Interviewer: The target is a DUF1643 domain-containing protein from Helicobacter typhlonius.

Target sequence: MQKILFDTYEYNDKCRFVLGNNGKNPLICIGINPSNATNQRSDKTIAKIQKIIQYNGYDGFMMINLCSKISPYPKDIPYKLADCYHNENLRHIENVSKKYPNSDVLACWGNSFYMREYLPQILLDIVNKLGKHRKWFYLKDLTKKGNPRHPLARYIPFNSELKIFDIHSYIAKNQYVKSLSCHTK

Starting minibinder: VEKIMEKLDKISTELFELKNAVWDVQYDLGDGPDEELNDMLDEIEEAIDDMILAVYKIEKKLMS

A model of the two together, with the target as the first chain:
Amino acid sequence: MQKILFDTYEYNDKCRFVLGNNGKNPLICIGINPSNATNQRSDKTIAKIQKIIQYNGYDGFMMINLCSKISPYPKDIPYKLADCYHNENLRHIENVSKKYPNSDVLACWGNSFYMREYLPQILLDIVNKLGKHRKWFYLKDLTKKGNPRHPLARYIPFNSELKIFDIHSYIAKNQYVKSLSCHTK
Amino acid sequence: VEKIMEKLDKISTELFELKNAVWDVQYDLGDGPDEELNDMLDEIEEAIDDMILAVYKIEKKLMS
């Protein structure tokens, strides 16, 4: 495959920070972590996102992740926040936010949100960079554990309803206050 | 403890591979309208996630 499919691809030797297509009103999509390029499932994810955005009237997308380090599975992301390229990830997200200050956000990180204690802090930092005035959505239903679904996590037709996601309440429920308390003690 | 952590990592890897297999089933079923079947497969996926998180909880305890 030699053709460029996406006009935005921001990466280094260990991370993929942003993948997407520019537009007038792209959808910002947030997953848990990037897989490497050899996994066909990653292709199915982007293809599904492209159908979702087309159905809902978005003309592009920007895929970002809570942890930017390329790993085969969420269990392979670093155990410690200090080993996650978090500050560099935030710089890339800040640039997306400045370019698209009014874009909506689709949350799609799944139950893997609980795989590391630092993920609530990362989410808080990302929300702060994006600004809390944006509309946040999830596809169709939350998981039974209360997390926004990955687009492939179960059968979800591309025309499923985007529902308002209360990111503020989600962060409060998922112990970001405890994480901050541990850091200050 | 290192041998135990390696075995737990192998268990966790196999659980993620099963989760991918569930997604492959859902993909092969396509855009069918059977919400009951979709809900049954979602129950399997949620059970796999419960096991993944339980393995992580054990790993965290062993590393403390």
């Amino acid at each position: 495959m030699q053709k460029i499919l996406f006009d935005t691809y921001e990466y280094n030797d260990k991370c993929r920070f942003v993948l997407g297509n520019n537009g007038k009103n792209p959808l910002i999509c947030i997953g848990i972590n990037p897989s490497n390029a050899t996994n066909q499932r990653s292709d199915k994810t982007i293809a599904k996102i492209q159908k979702i955005i087309q159905y809902n009237g978005y003309d592009g997308f920007m895929m970002i992740n809570l942890c930017s380090k390329i790993s085969p599975y969420p269990k392979d992301i670093p155990y410690k926040l200090a080993d996650c390229y978090h500050n560099e990830n935030l710089r890339h997200i800040e640039n997306v936010s400045k370019k698209y200050p009014n874009s909506d956000v689709l949350a799609c990180w799944g139950n893997s949100f609980y795989m590391r204690e630092y993920l609530p802090q990362i989410l808080l930092d990302i929300v702060n960079k994006l600004g809390k005035h944006r509309k946040w959505f999830y596809l169709k239903d939350l998981t039974k554990k209360g997390n926004p679904r990955h687009p492939l996590a179960r059968y979800i037709p591309f025309n499923s309803e985007l529902k308002i996601f209360d990111i503020h309440s989600y962060i409060a429920k998922n112990q970001y206050v405890k994480s901050l308390s541990c850091h200050t003690k | 403890v290192e041998k135990i952590m390696e075995k737990l990592d192998k268990i966790s890897t196999e659980l993620f591979e099963l989760k991918n297999a569930v997604w492959d089933v859902q993909y092969d079923l396509g855009d069918g309208p059977d919400e009951e079947l979709n809900d049954m497969l979602d129950e399997i996926e949620e059970a796999i996630d419960d096991m993944i998180l339980a393995v992580y909880k054990i790993e965290k305890k062993l590393m403390s």

All structures and binding outcomes here are computational predictions, and none has been measured.

The first candidate is E46V. What does the binder's Glu46 touch?

Designer: From helix 2, it hydrogen bonds to the target's Asn111, rests against Lys144 and forms a salt bridge with Lys145. With valine, the candidate ranks far worse, and no reliable binding pose emerges. A short, nonpolar side chain can supply neither the charge nor the hydrogen bond, so this polar anchor probably matters. The starting design remains the template for further swaps.

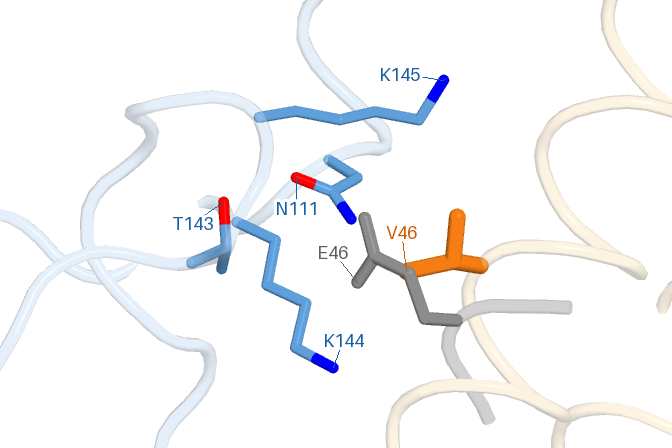
E46V beside target Asn111, Thr143, Lys144 and Lys145, with the old side chain gray, the new one orange and target residues blue. These views use one predicted model apiece and draw its polar contacts as dashes; the discussion ignores those that don't recur across predictions.

Interviewer: What about V25I+Y27W, on helix 1?

Designer: Neither Val25 nor Tyr27 has a consistent contact with the target. Predicted binding is stronger with the pair, which becomes the template. Ile25 still makes no lasting contact, but Trp27 lies against the target's Lys48, Leu152 and Phe158, and the binder's Pro33 picks up target Tyr155. The larger ring plausibly reaches hydrophobic surface that tyrosine misses, though the swaps are not tested separately.

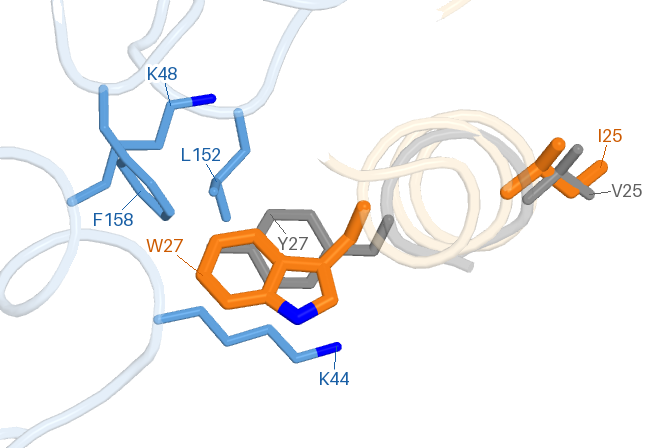
V25I+Y27W with target Lys44, Lys48, Leu152 and Phe158.

Interviewer: And reversing a charge with E45K?

Designer: Glu45, on helix 2, only grazes the target's Ala153 and Arg154. Lysine is predicted to be very harmful, leaving no convincing pose, so it is dropped. Such light contacts don't explain the size of the effect, but a positive charge near Arg154 may be repelled.

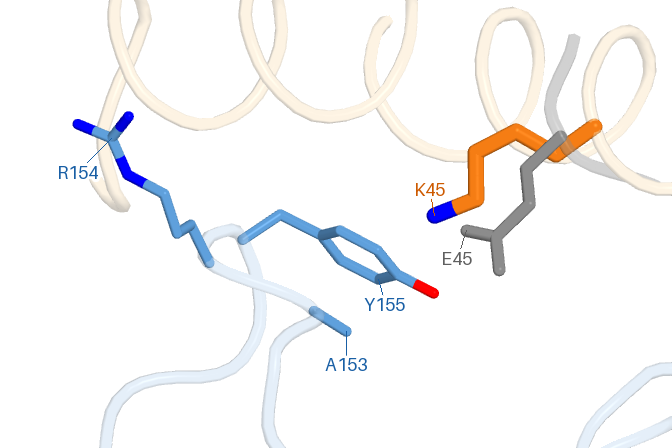
E45K near target Ala153, Arg154 and Tyr155.

Interviewer: How does I52M fare?

Designer: Ile52 sits against the target's Met115 from helix 2. The methionine version ranks worse, and the template keeps isoleucine. Met52 still meets Met115, but the binder's Phe16 loses target Lys75, and Trp27 loses Lys48 and Phe158. Perhaps the stiffer, branched isoleucine seats the helices better.

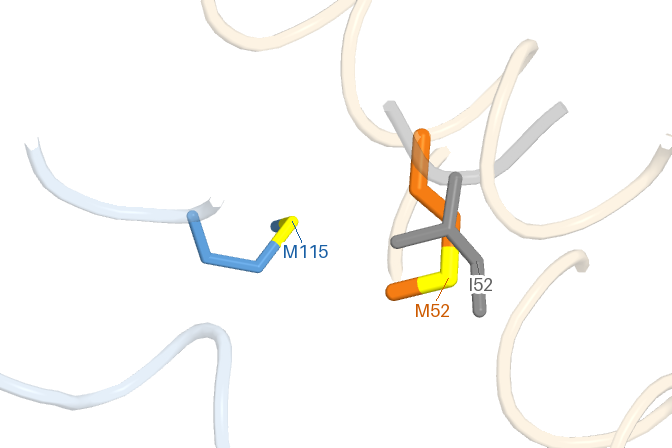
I52M beside target Met115.

Interviewer: What happens with Q26H?

Designer: Gln26, on helix 1, lies along the target's Arg154 and hydrogen bonds to its backbone. Histidine gives a better predicted binder and is carried forward. His26 contacts both Arg154 and Tyr155 and bonds to the Tyr155 backbone. The binder's Asn38 also gains contacts with those residues, and Tyr56 bonds to the target's Met115 backbone, although Trp27 lets go of Lys48. A flat, polar ring seems to suit this loop because it can pack and hydrogen bond at once.

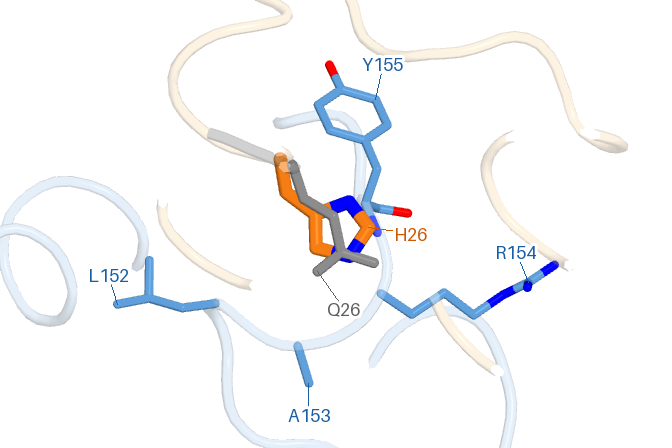
Q26H with target Leu152, Ala153, Arg154 and Tyr155.

Interviewer: Take E17F+E35S. What do those glutamates do?

Designer: Glu17, on helix 1, just brushes the target's Tyr73, while Glu35, on helix 2, forms salt bridges with Lys140 and Arg154. The combination is predicted to be harmful and is set aside. Phe17 does settle against Tyr73, but Ser35 holds nothing consistently, and the binder's Asn38 loses its Arg154 contact and Tyr155 backbone bond. The lost charge pairing may outweigh the added aromatic contact.

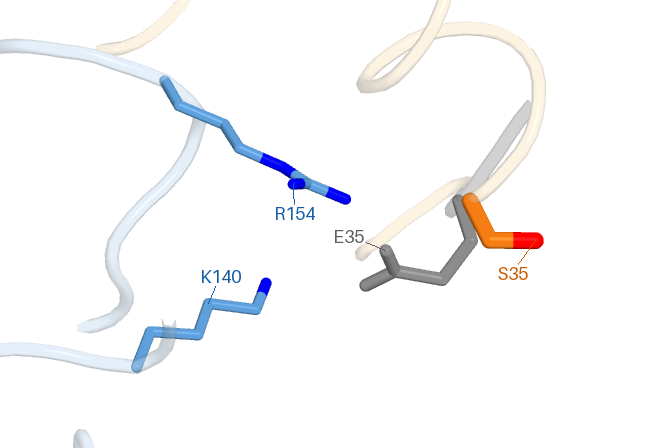
E35S with target Lys140 and Arg154.

Interviewer: And E46P+M63Q?

Designer: Glu46 holds the target's Asn111, Lys144 and Lys145, while Met63, at the end of helix 2, leans on Tyr79. Predicted binding is much weaker, so the template stands. Neither new residue keeps a stable contact, and the binder's loop finds new ones with target Tyr155 and Phe158. Proline removes the carboxylate and tends to disrupt helices. That fits the valine result, though Gln63 may share the blame.

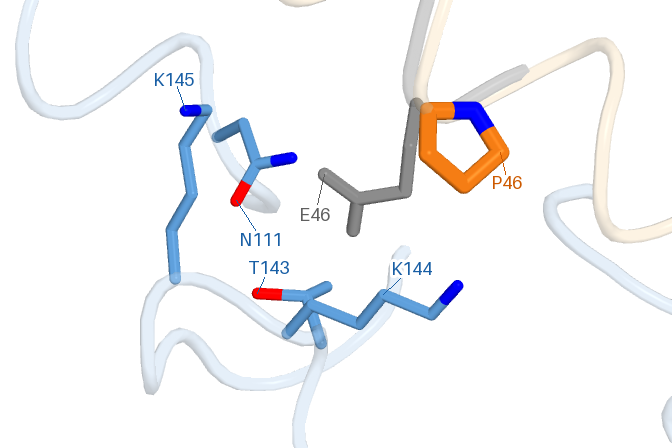
E46P with target Asn111, Thr143, Lys144 and Lys145.

Interviewer: What does E59R do?

Designer: Glu59, late in helix 2, hydrogen bonds to the target's Tyr79. Arginine ranks worse and is not kept. It makes a salt bridge with target Glu117, but the binder shifts: Asp9 and Ser12 leave Lys75, with Asp9 moving to Tyr79 and Thr13 reaching Pro74 and Arg116. The new charge pair apparently comes at the expense of helix 1's original fit.

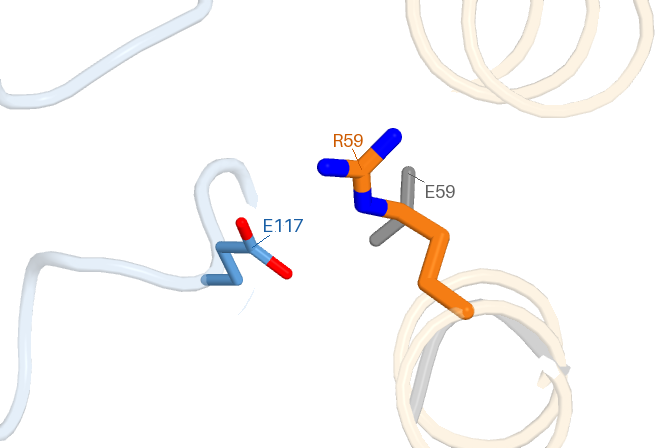
E59R near target Glu117, with the old binder laid onto the new pose.

Interviewer: How about T13D+W27V?

Designer: Both are on helix 1. Thr13 touches and hydrogen bonds to the target's Lys75, and Trp27 now covers Lys44 and Leu152. This candidate is a poorer predicted binder, and both swaps are discarded. Asp13 pairs with Lys75 but also lies near the target's negative Asp76, while Val27 hardly reaches Leu152. Repulsion, lost packing or both could be responsible.

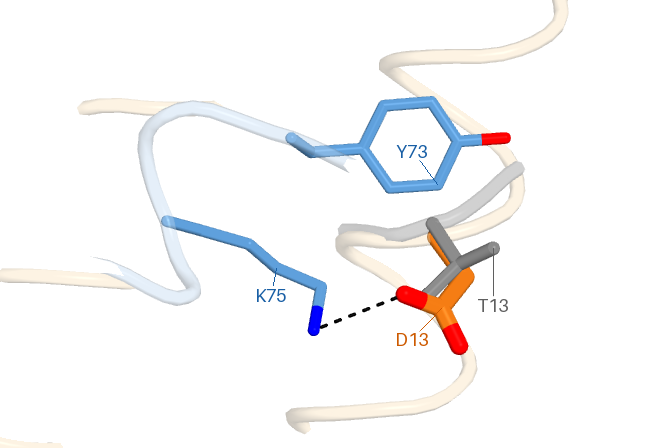
T13D with target Tyr73 and Lys75.

Interviewer: What comes of D9S?

Designer: Asp9, on helix 1, has a salt bridge with the target's Lys75 but sits close to the like-charged Asp76. Serine is predicted to be harmless, with no clear gain, so the template retains aspartate. Ser9 hydrogen bonds to Lys75. Giving up an attraction and a repulsion together may roughly cancel out.

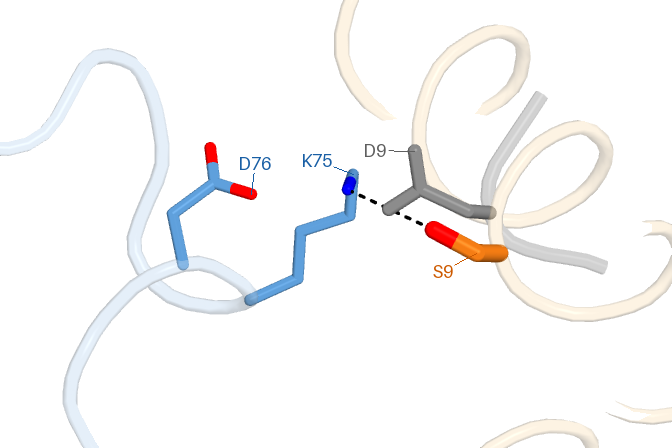
D9S with target Lys75 and Asp76.

Interviewer: And G30Q+Y56A?

Designer: Gly30, in the loop between the helices, skims the target's Tyr155. Tyr56, on helix 2, lies against Tyr79, Met115 and Arg116 and bonds to the Met115 backbone. The pair is predicted to be helpful, making this the new template. Gln30 hydrogen bonds to Tyr155 through its own backbone, Ala56 keeps only Met115, and the binder's Glu59 now rests on target Tyr79. The loop may sit better, or removing the bulky ring may ease the helix's fit; neither swap can be credited alone.

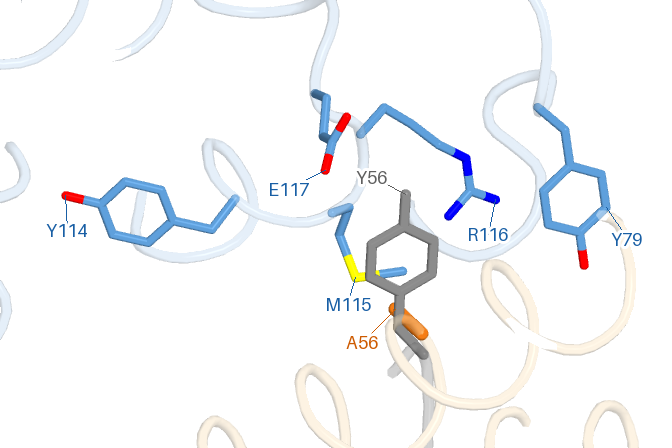
Y56A with target Tyr79, Tyr114, Met115, Arg116 and Glu117.

Interviewer: E35D+E46D keeps both charges on shorter side chains. How does it compare?

Designer: Glu35 bridges to the target's Lys140 and Arg154, and Glu46 engages Asn111, Lys144 and Lys145. The candidate ranks worse, so the glutamates stay. Asp35 has no dependable contact. Asp46 still touches Lys144 and pairs with Lys145, but loses the hydrogen bonds to Asn111 and the Lys144 backbone. Reach appears to matter as well as charge, at one or both positions.

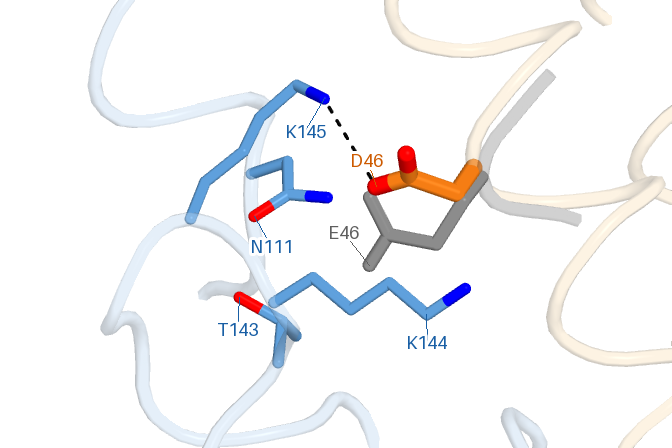
E46D with target Asn111, Thr143, Lys144 and Lys145.

Interviewer: What about E17D+L53F?

Designer: Glu17 is only just in touch with the target's Tyr73, and Leu53, on helix 2, nestles against Tyr114, Met115 and Lys145. Predicted binding is weaker, and the template is unchanged. Asp17 contacts and hydrogen bonds to Tyr73, and Phe53 adds Asn111 to leucine's partners. However, the binder's Thr13, Ala56 and Glu59 lose their packing against target Lys75, Met115 and Tyr79, respectively. Phenylalanine may be too bulky, though Asp17 could also contribute.

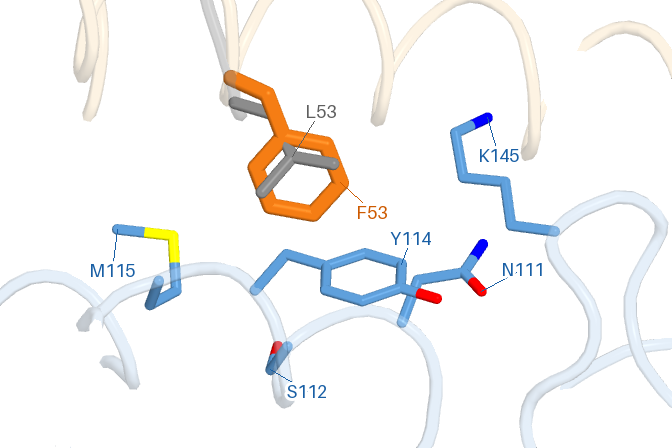
L53F with target Asn111, Ser112, Tyr114, Met115 and Lys145.

Interviewer: Suppose D9S comes with a partner, as D9S+M63L?

Designer: Asp9 still sits by the target's Lys75 and Asp76, and Met63 by Tyr79. The candidate ranks about level with the template and is not adopted. Ser9 again bonds to Lys75, and Leu63 preserves the Tyr79 contact, suggesting that another hydrophobic side chain can do methionine's job.

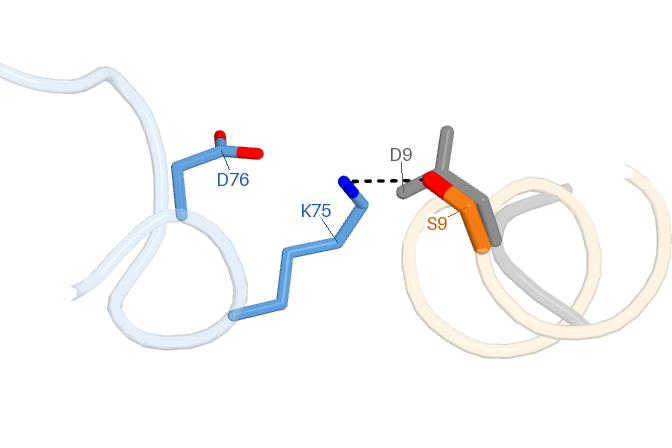
D9S beside target Lys75 and Asp76.

Interviewer: And L29M+N38S?

Designer: Leu29, in the loop, makes glancing contact with the target's Tyr155. Asn38, on helix 2, lies against Arg154 and Tyr155 and bonds to the Tyr155 backbone. Predicted binding is essentially unchanged, so the template holds. Ser38 keeps the hydrogen bond but not the packing, while Met29 settles onto Tyr155, possibly making up the difference.

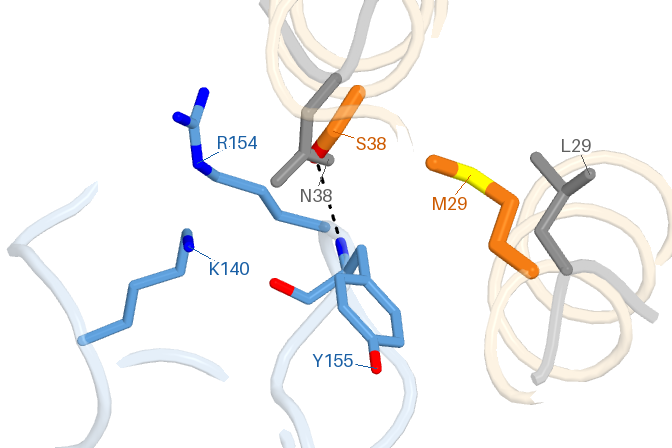
L29M+N38S with target Lys140, Arg154 and Tyr155.

Interviewer: Which design comes out best overall?

Designer: The one carrying V25I+Q26H+W27 in place of Tyr27, together with G30Q+Y56A. It ranks far better than the start, and its interface is predicted with confidence.

Final sequence: VEKIMEKLDKISTELFELKNAVWDIHWDLQDGPDEELNDMLDEIEEAIDDMILAVAKIEKKLMS

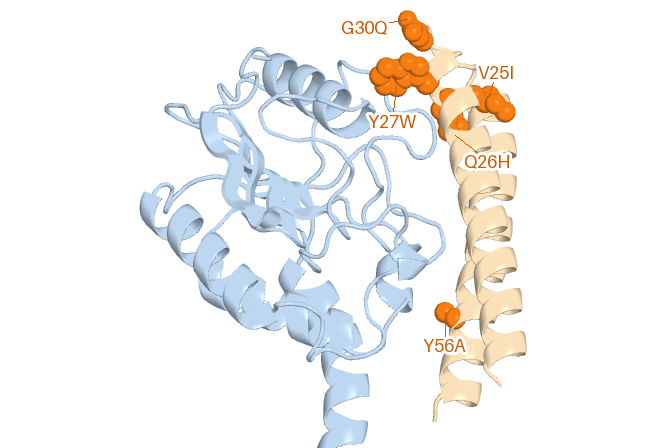
The final complex, with the target pale blue, the binder pale orange and side chains that differ from the start as orange spheres.

Interviewer: So what does this target want from a binder?

Designer: The predictions favor an acidic face on helix 2. Glu46 should reach the target's Asn111, Lys144 and Lys145, and Glu35 its Lys140 and Arg154, with the binder's Asp39, Asp42 and Asp50 adding salt bridges and Glu45 lying by Arg154.

Along the target loop from Leu152 to Phe158, they favor rings: histidine at binder position 26 and tryptophan at 27, alongside Trp23. Around target Met115, moderate hydrophobic side chains such as Ile52 and Leu53 fit, and alanine suffices at 56 alongside Gln30. The binder's Thr13 and Phe16 hold the patch around target Lys75, while positions 9, 38 and 63 tolerate the modest changes tried.

The predictions argue against removing or shortening the anchoring glutamates, placing a positive charge at 45 or 59, and putting methionine at 52. They also caution against judging a swap by its own new contacts, since a local gain can come with losses elsewhere in the interface.